# Fitting a nanobody to a TerB family protein

A site that mixes greasy helix surfaces with polar loops poses two chemical problems: the binder must cover nonpolar side chains, and it must compensate polar groups for any water it displaces. The target here, a TerB family tellurite resistance protein from Crocinitomicaceae, presents such a site. Everything reported is a prediction: the structures and the changes in binding are computed, not measured.

Target sequence: MSEVKTDWSKKEFKAYLMMYAANANFFESEGEKDLIHEIVSDKTYKAIHREFDKDNDYQSIQKILHNIDKFGYDKEDLEKLIKDIQELFNADGNVDTLENNMLLALKHLLK

Starting nanobody: QVQLVESGGGLVQPGRSLRLSCAASGYRFSKTIMAWYRQAPGKQRELVASIPPFGYPFYADSVKGRFTISRDNGKNTVYLQMNSLKPEDTAVYYCNVGGSNYWGQGTQVTVSS

The two are predicted to dock like this:
């Protein structure tokens, strides 16, 4: 079990979270990649993606929850995060039942 | 390459139970949504249950309270425990990598007196 340690900015955390959500849907689409690149530089995207690829599921969840606490996300902040993930799922113009279920599951996880 | 192999189907009487398994390989199983679908003859394939990587399952209304989806990320396996089976549960059950066109070959479940 590894310690949860991140030096992420809010933007880096958001990129990681969006990456986690996108990959739960099997793999990132080009539209999803484009949305993440609107938040962070290509260099940062690659660094965060390398970290995500190395993390197991436990590590990923612990890093996400750590940063929610670290940055003091309140209810309104969490609603905004969920809205951004919904936009990510909409990147190719279709949101299906599995994507809606994932969104509800993330609402539960993050609150 | 992605491979999904369902097992555990069979012929059972109403009220009995079955446990389906889906062995997965060729992708990062522990990071993906997994789902069970079913298709009865002459009907469209329908979502039965889904489970994100971190848990928190979802169920179709028709199976809620009777079916339980679970996953073992260490074994790359997703399960569907089907209790109190009814004739209307008769279908081919398919494992799916959520959001993809990767499907197993299916396992037949027949519930009949």
């Amino acid at each position: 079990m590894s310690e949860v340690k991140t030096d992420w900015s809010k933007k880096e955390f958001k990129a990681y979270l969006m990456m986690y959500a996108a990959n739960a849907n099997f793999f990132e689409s080009e539209g999803e990649k484009d949305l993440i690149h609107e938040i962070v530089s290509d260099k940062t995207y690659k660094a965060i993606h390398r970290e995500f690829d190395k993390d197991n599921d436990y590590q990923s969840i612990q890093k996400i929850l750590h940063n929610i606490d670290k940055f003091g996300y309140d209810k309104e902040d969490l609603e905004k995060l969920i809205k951004d993930i919904q936009e990510l799922f909409n990147a190719d113009g279709n949101v299906d039942t599995l994507e809606n279920n994932m969104l509800l599951a993330l609402k539960h996880l993050l609150k | 390459q992605v491979q999904l192999v369902e097992s555990g189907g069979g012929l059972v009487q109403p009220g009995r139970s079955l446990r389906l398994s889906c062995a997965a390989s060729g992708y990062r199983f522990s990071k993906t949504i997994m789902a069970w679908y079913r298709q009865a003859p002459g009907k469209q394939r329908e979502l039965v249950a889904s489970i994100p990587p971190f848990g928190y399952p979802f169920y179709a209304d028709s199976v809620k309270g009777r079916f339980t989806i679970s996953r073992d990320n260490g074994k790359n396996t997703v399960y569907l425990q089907m209790n109190s089976l009814k004739p209307e549960d008769t279908a081919v059950y398919y494992c799916n990598v959520g959001g993809s066109n990767y499907w197993g070959q299916g396992t037949q479940v027949t519930v009949s007196s």

Numbering is sequential along each chain and follows no antibody scheme. Residues belong to the nanobody unless marked as the target's. Each round modifies the current lead, initially the starting nanobody, and is compared with it.

## Round 1

I33V+Y102W is a far poorer predicted binder, with no reliable model of the complex. In the lead, CDR1's I33 makes a backbone hydrogen bond with target A24 and rests against target A24 and M102, while CDR3's Y102 touches target F26. Valine may leave a gap, or tryptophan may crowd; their effects cannot be separated.

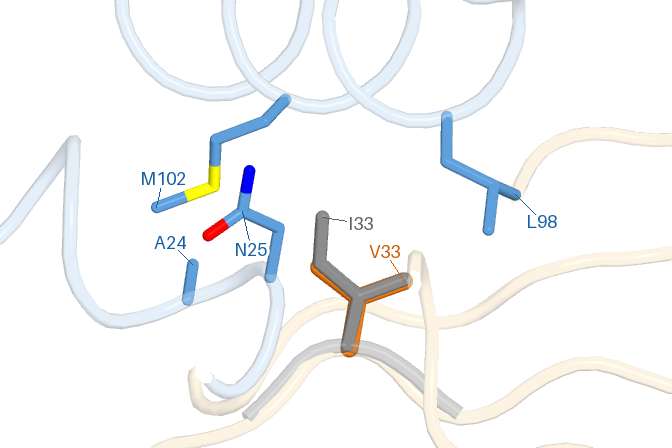
I33V near target A24 and M102, with the old side chain gray, the new one orange and target residues blue. The close-ups each come from a single predicted structure, whose polar contacts are dashed; only those that persist from model to model count as bonds in the text.

## Round 2

P53L+G98R is far inferior by the score and again gives no trustworthy pose. P53 in CDR2 ordinarily meets target A24, and G98 in CDR3 only grazes target A24, N25, F26 and L98. Losing proline's rigidity could reshape CDR2, and arginine may not fit where glycine sits.

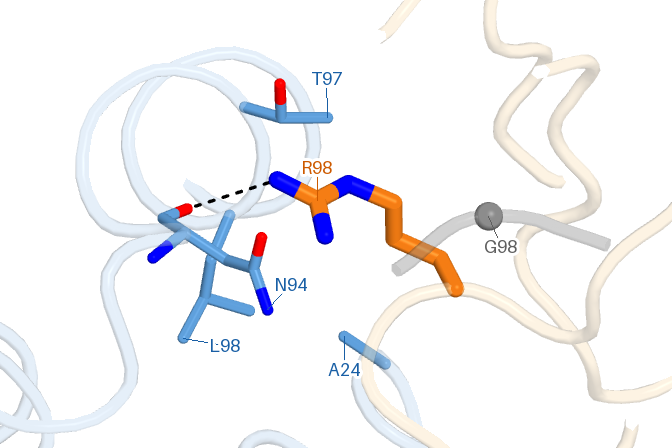
G98R with target A24, N94, T97 and L98.

## Round 3

T32S+F58V gives a poorer predicted binder. In CDR1, S32 only brushes target F26, against which threonine packs. In CDR2, F58 spans target N101, L104 and A105, whereas valine reaches just the first. I33 also slips off target A24. Both substitutions remove nonpolar surface, a plausible cost.

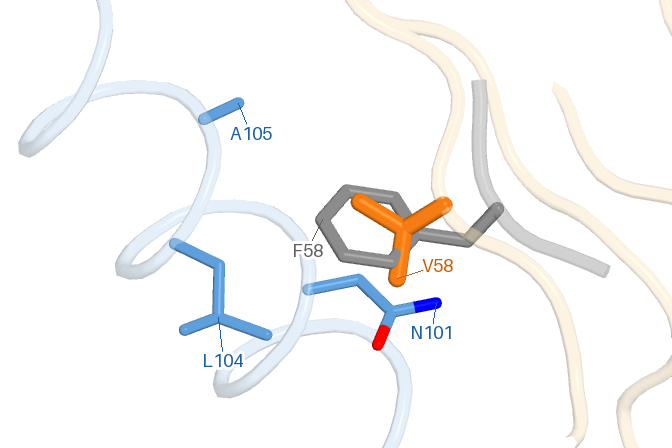
F58V beside target N101, L104 and A105.

## Round 4

F58V alone is also inferior by the score. Valine touches target N101 and L104 but misses A105, and I33 again loses its packing against target A24. This substitution suffices for a loss, probably because valine is too short to cover the helix face.

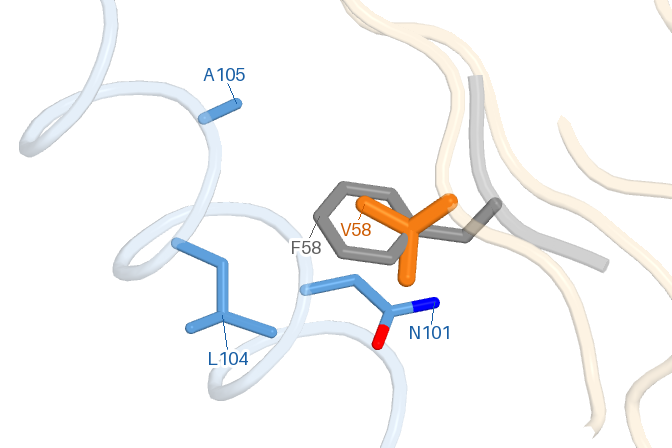
F58V with target N101, L104 and A105.

## Round 5

With F54L, the design is a far poorer predicted binder. CDR2's F54 sits in a hydrophobic pocket formed by target Y20, I61, M102, A105, L106 and L109. Leucine falls short of target L109, and both I33 and P52 lose target M102, although R28 gains target D53. The flat ring seems to fill this space better.

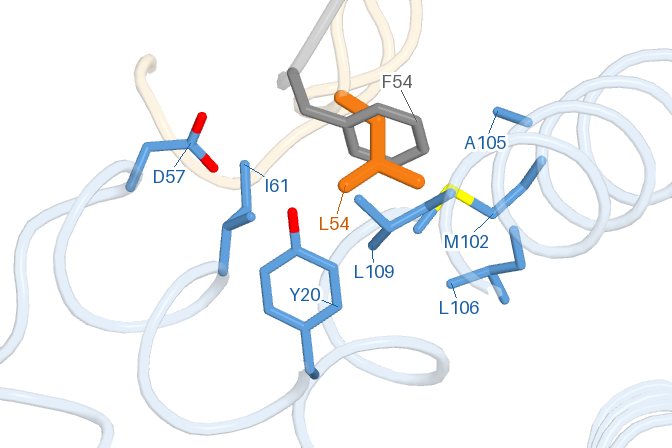
F54L among target Y20, I61, M102, A105, L106 and L109.

## Round 6

S100D+Y102M leaves the score about level. At these CDR3 positions, aspartate gives up serine's contact with target F26, while methionine keeps tyrosine's. V2 and V97 also let go of that ring as F29 picks it up, suggesting that it accepts different arrangements of neighbours.

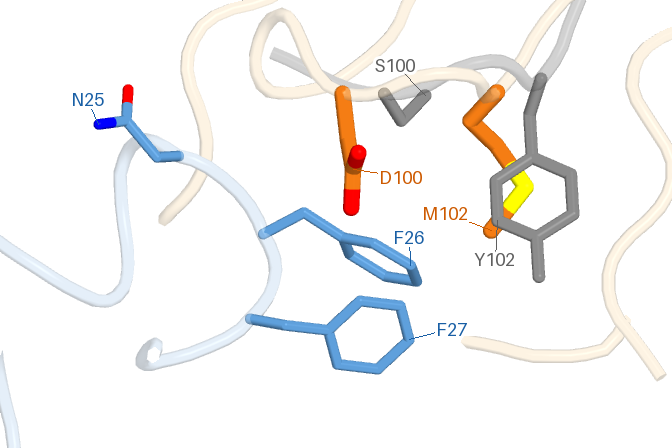
S100D and Y102M near target N25, F26 and F27.

## Round 7

K31M is neither a better nor a poorer predicted binder. K31 in CDR1 donates hydrogen bonds to the backbone of target F52 and D55. Methionine cannot, and simply lies against target Y20, F52 and D57, while I33 loses packing. R28 takes over both backbone partners, which may explain the even result.

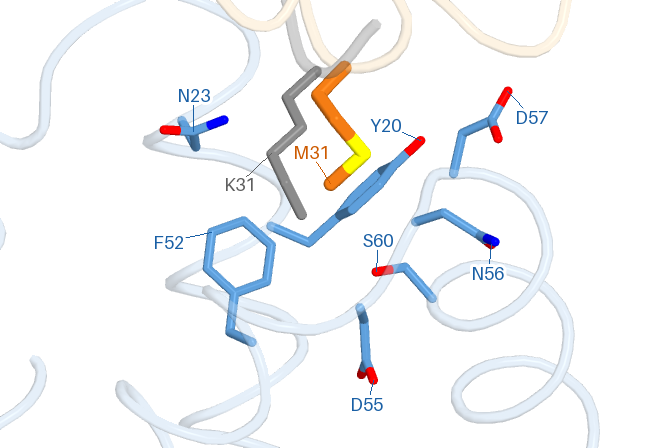
K31M with target Y20, F52, D55 and D57.

## Round 8

F54L+F58L is inferior by the score. L54 misses target M102, as does I33, and L58 retains only target N101. P52 and the backbone of Y56 pick up target N101 too. Reduced hydrophobic coverage fits a loss, but the contacts do not clearly explain why it is milder than with F54L alone.

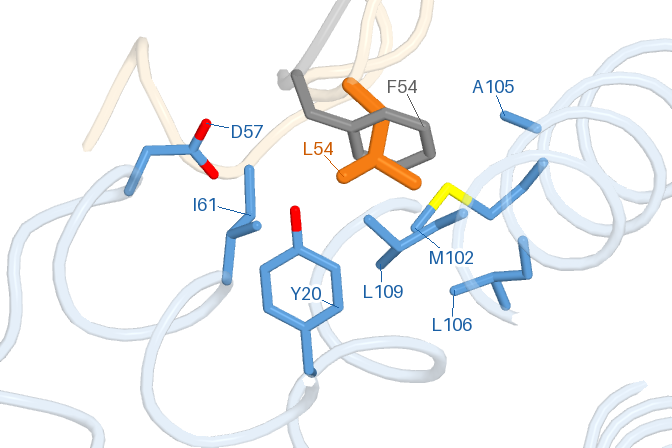
F54L surrounded by target Y20, I61, M102, A105, L106 and L109.

## Round 9

For F58L+S100G, predicted binding is essentially unchanged. Leucine keeps target N101 and L104 but loses A105, and glycine leaves target F26. Meanwhile Y56 gains target L104, and K31 gains target N56 and D57. These additions may compensate, so a ring at 58 appears dispensable in this combination.

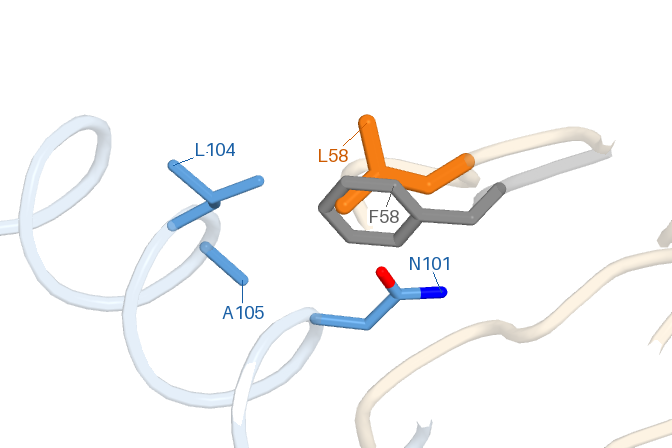
F58L against target N101, L104 and A105.

## Round 10

K31R+V97P is a better predicted binder and becomes the current lead. Arginine preserves lysine's bonds to the backbone of target F52 and D55 and adds one to target S60, as its broad guanidinium group allows. R28 also bonds to the target D55 backbone. P97 touches target F26 as valine does and may stiffen CDR3. Either substitution could contribute.

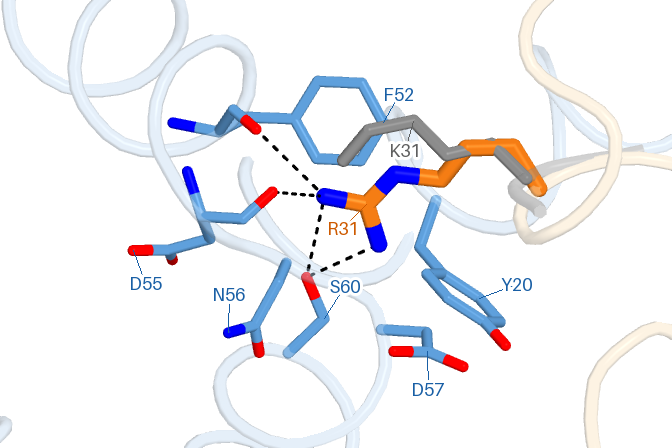
K31R with target F52, D55 and S60.

## Round 11

P53F+F54L proves far inferior by the score, and no dependable pose emerges. In the current lead, P53 rests on target M102 beside the pocket holding F54. F54L is already costly alone, so the effect of replacing proline remains uncertain.

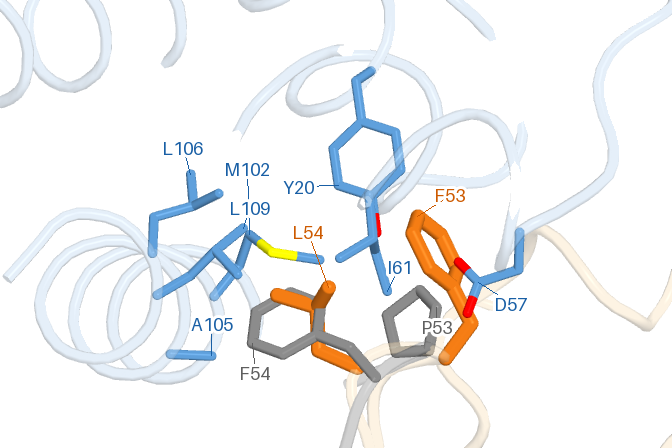
P53F and F54L near target Y20, I61, M102 and L106.

## Round 12

S30D+S50D makes a far poorer predicted binder that cannot be placed reliably. In the lead, CDR1's S30 touches target D57, and CDR2's S50 hydrogen-bonds to target N101. Either new carboxylate could be responsible, through repulsion or the cost of burying a charge.

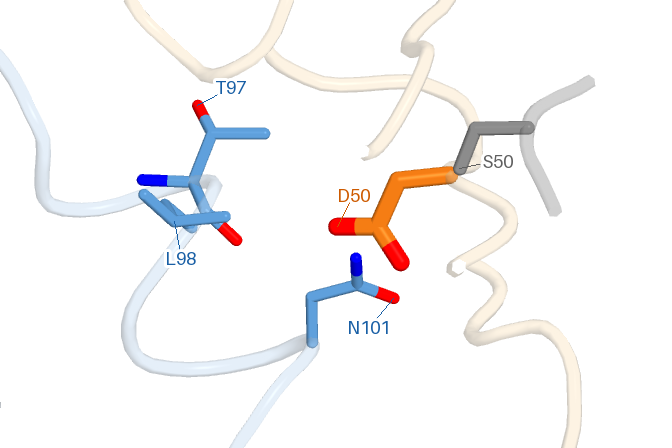
S50D near target T97, L98 and N101.

## Round 13

By the score, Y56D is inferior. CDR2's Y56 covers target A105 and H108 and hydrogen-bonds to the histidine; aspartate keeps only a backbone bond, newly made to target N101. I33 loses packing as well. A new salt bridge between R31 and target D57 apparently cannot offset the uncovered helix surface.

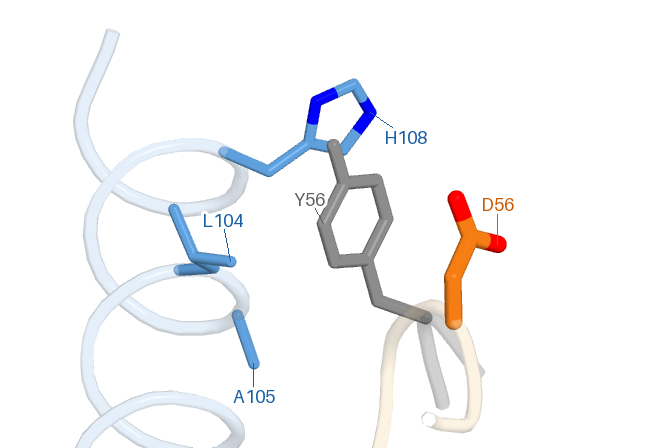
D56 from Y56D, with target L104, A105 and H108.

## Round 14

T32K+G99N is superior by the score and is carried forward. K32 keeps threonine's contact with target F26 and reaches the backbone of target N23 and N25. In CDR3, G99 only skims target L98, whereas asparagine rests on it and hydrogen-bonds to target N25 and D96. G98 gains a backbone bond with target F26, and nanobody N101 meets target F27. Together, the longer side chains seem to satisfy polar groups previously out of reach.

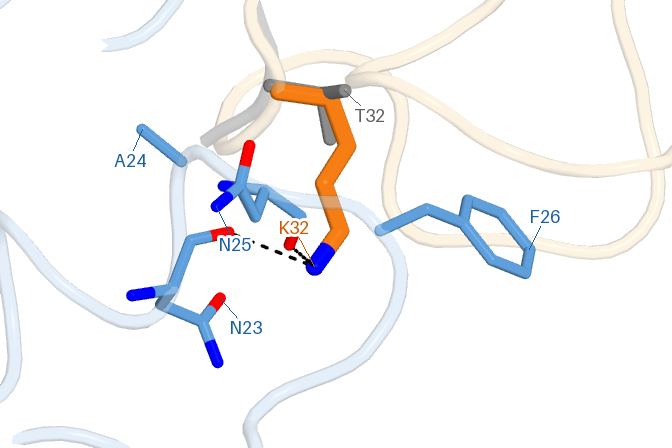
T32K beside target N23, A24, N25 and F26.

## Round 15

S30D yields a better predicted binder, which becomes the current lead. Serine merely touches target D57, but aspartate hydrogen-bonds to its backbone, presumably at the amide NH. P53 gains contact with the same residue, while framework N73 loses its bond there. This points to S50D as the likelier problem in round 12, although the lead has since changed.

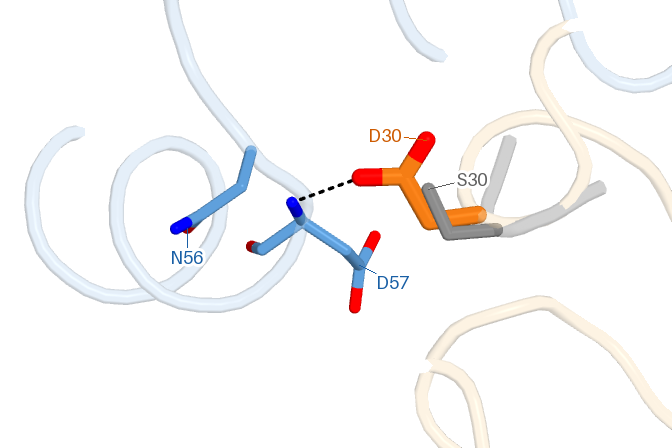
S30D next to target N56 and D57.

## Round 16

Y27F+F54W is a far poorer predicted binder. CDR1's F27 still touches target F26, and W54 meets the same pocket residues as phenylalanine. However, I33, P52 and P53 all lose target M102. The larger indole may wedge its neighbours away, though neither substitution is tested alone.

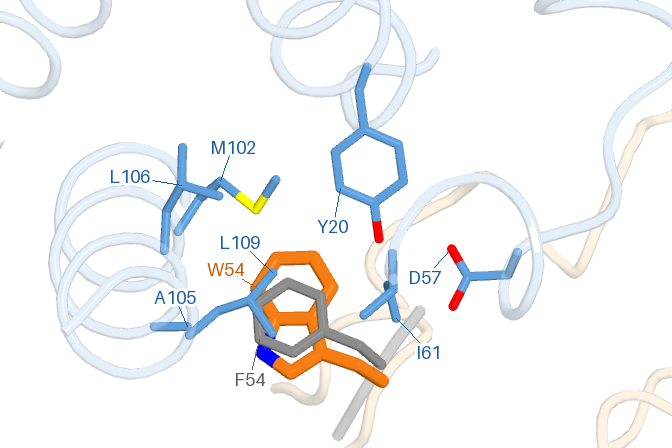
F54W among target Y20, I61, M102, A105, L106 and L109.

## Round 17

Y56F scores about the same as the current lead. The ring still covers target A105 and H108, and only the hydrogen bond to the histidine disappears. Taken with Y56D, this suggests that the ring matters more than the hydroxyl.

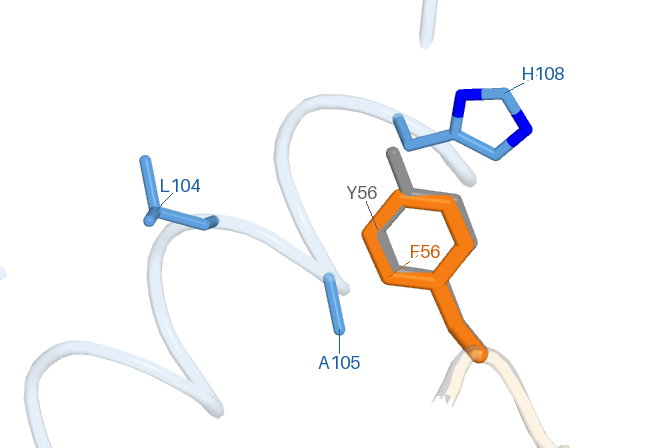
Y56F against target A105 and H108.

## Round 18

R31K+F58V comes out inferior by the score. Lysine loses target S60 while gaining a backbone bond to target N23, and valine again misses target A105. D30 and I33 also lose their bonds to the target backbone. Since F58V is unfavourable alone, the cost of reverting to lysine is unclear.

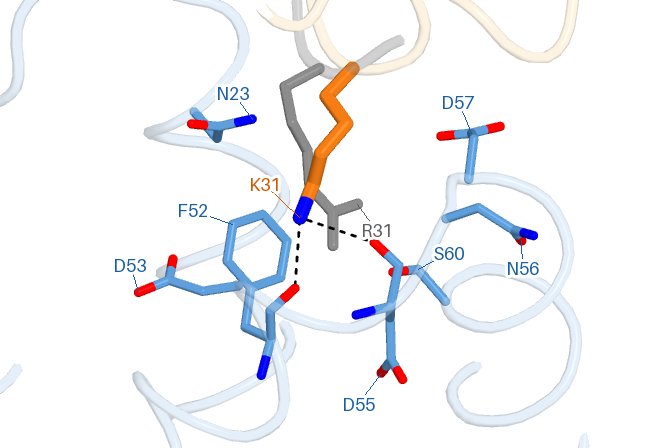
R31K with target N23, F52, D55 and S60.

## The final design

The best design overall comes from round 15 and carries S30D+K31R+T32K+V97P+G99N. It is a far better predicted binder than the starting nanobody, with a confidently modelled interface.

Final sequence: QVQLVESGGGLVQPGRSLRLSCAASGYRFDRKIMAWYRQAPGKQRELVASIPPFGYPFYADSVKGRFTISRDNGKNTVYLQMNSLKPEDTAVYYCNPGNSNYWGQGTQVTVSS

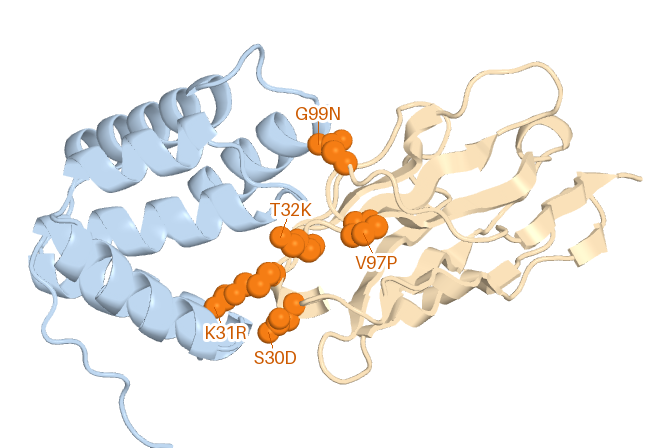
The final complex, with the target pale blue, the binder pale orange and side chains that differ from the start as orange spheres.

## What this target wants

On the helical surface, the predictions favor well-fitted aromatic side chains from CDR2. Position 54 prefers phenylalanine in the pocket between target Y20, I61 and L106. Position 56 takes tyrosine or phenylalanine over target A105 and H108. Position 58 suits phenylalanine, with leucine tolerated in one combination.

Along the loops, they favor hydrogen bonding, much of it to the target's backbone: aspartate at 30 for target D57, arginine at 31 for target F52, D55 and S60, lysine at 32 for target N23 and N25, and asparagine at 99 for target N25 and D96. Only the aspartate's benefit is isolated. P97, Y27 and Y102 help enclose target F26, where some rearrangement is tolerated.

The predictions argue against leucine at 54, valine at 58 and aspartate at 56. Tryptophan at 54, aspartate at 50, arginine at 98 and replacements of I33 or P53 also warrant caution, though each appears only as part of an unfavourable pair.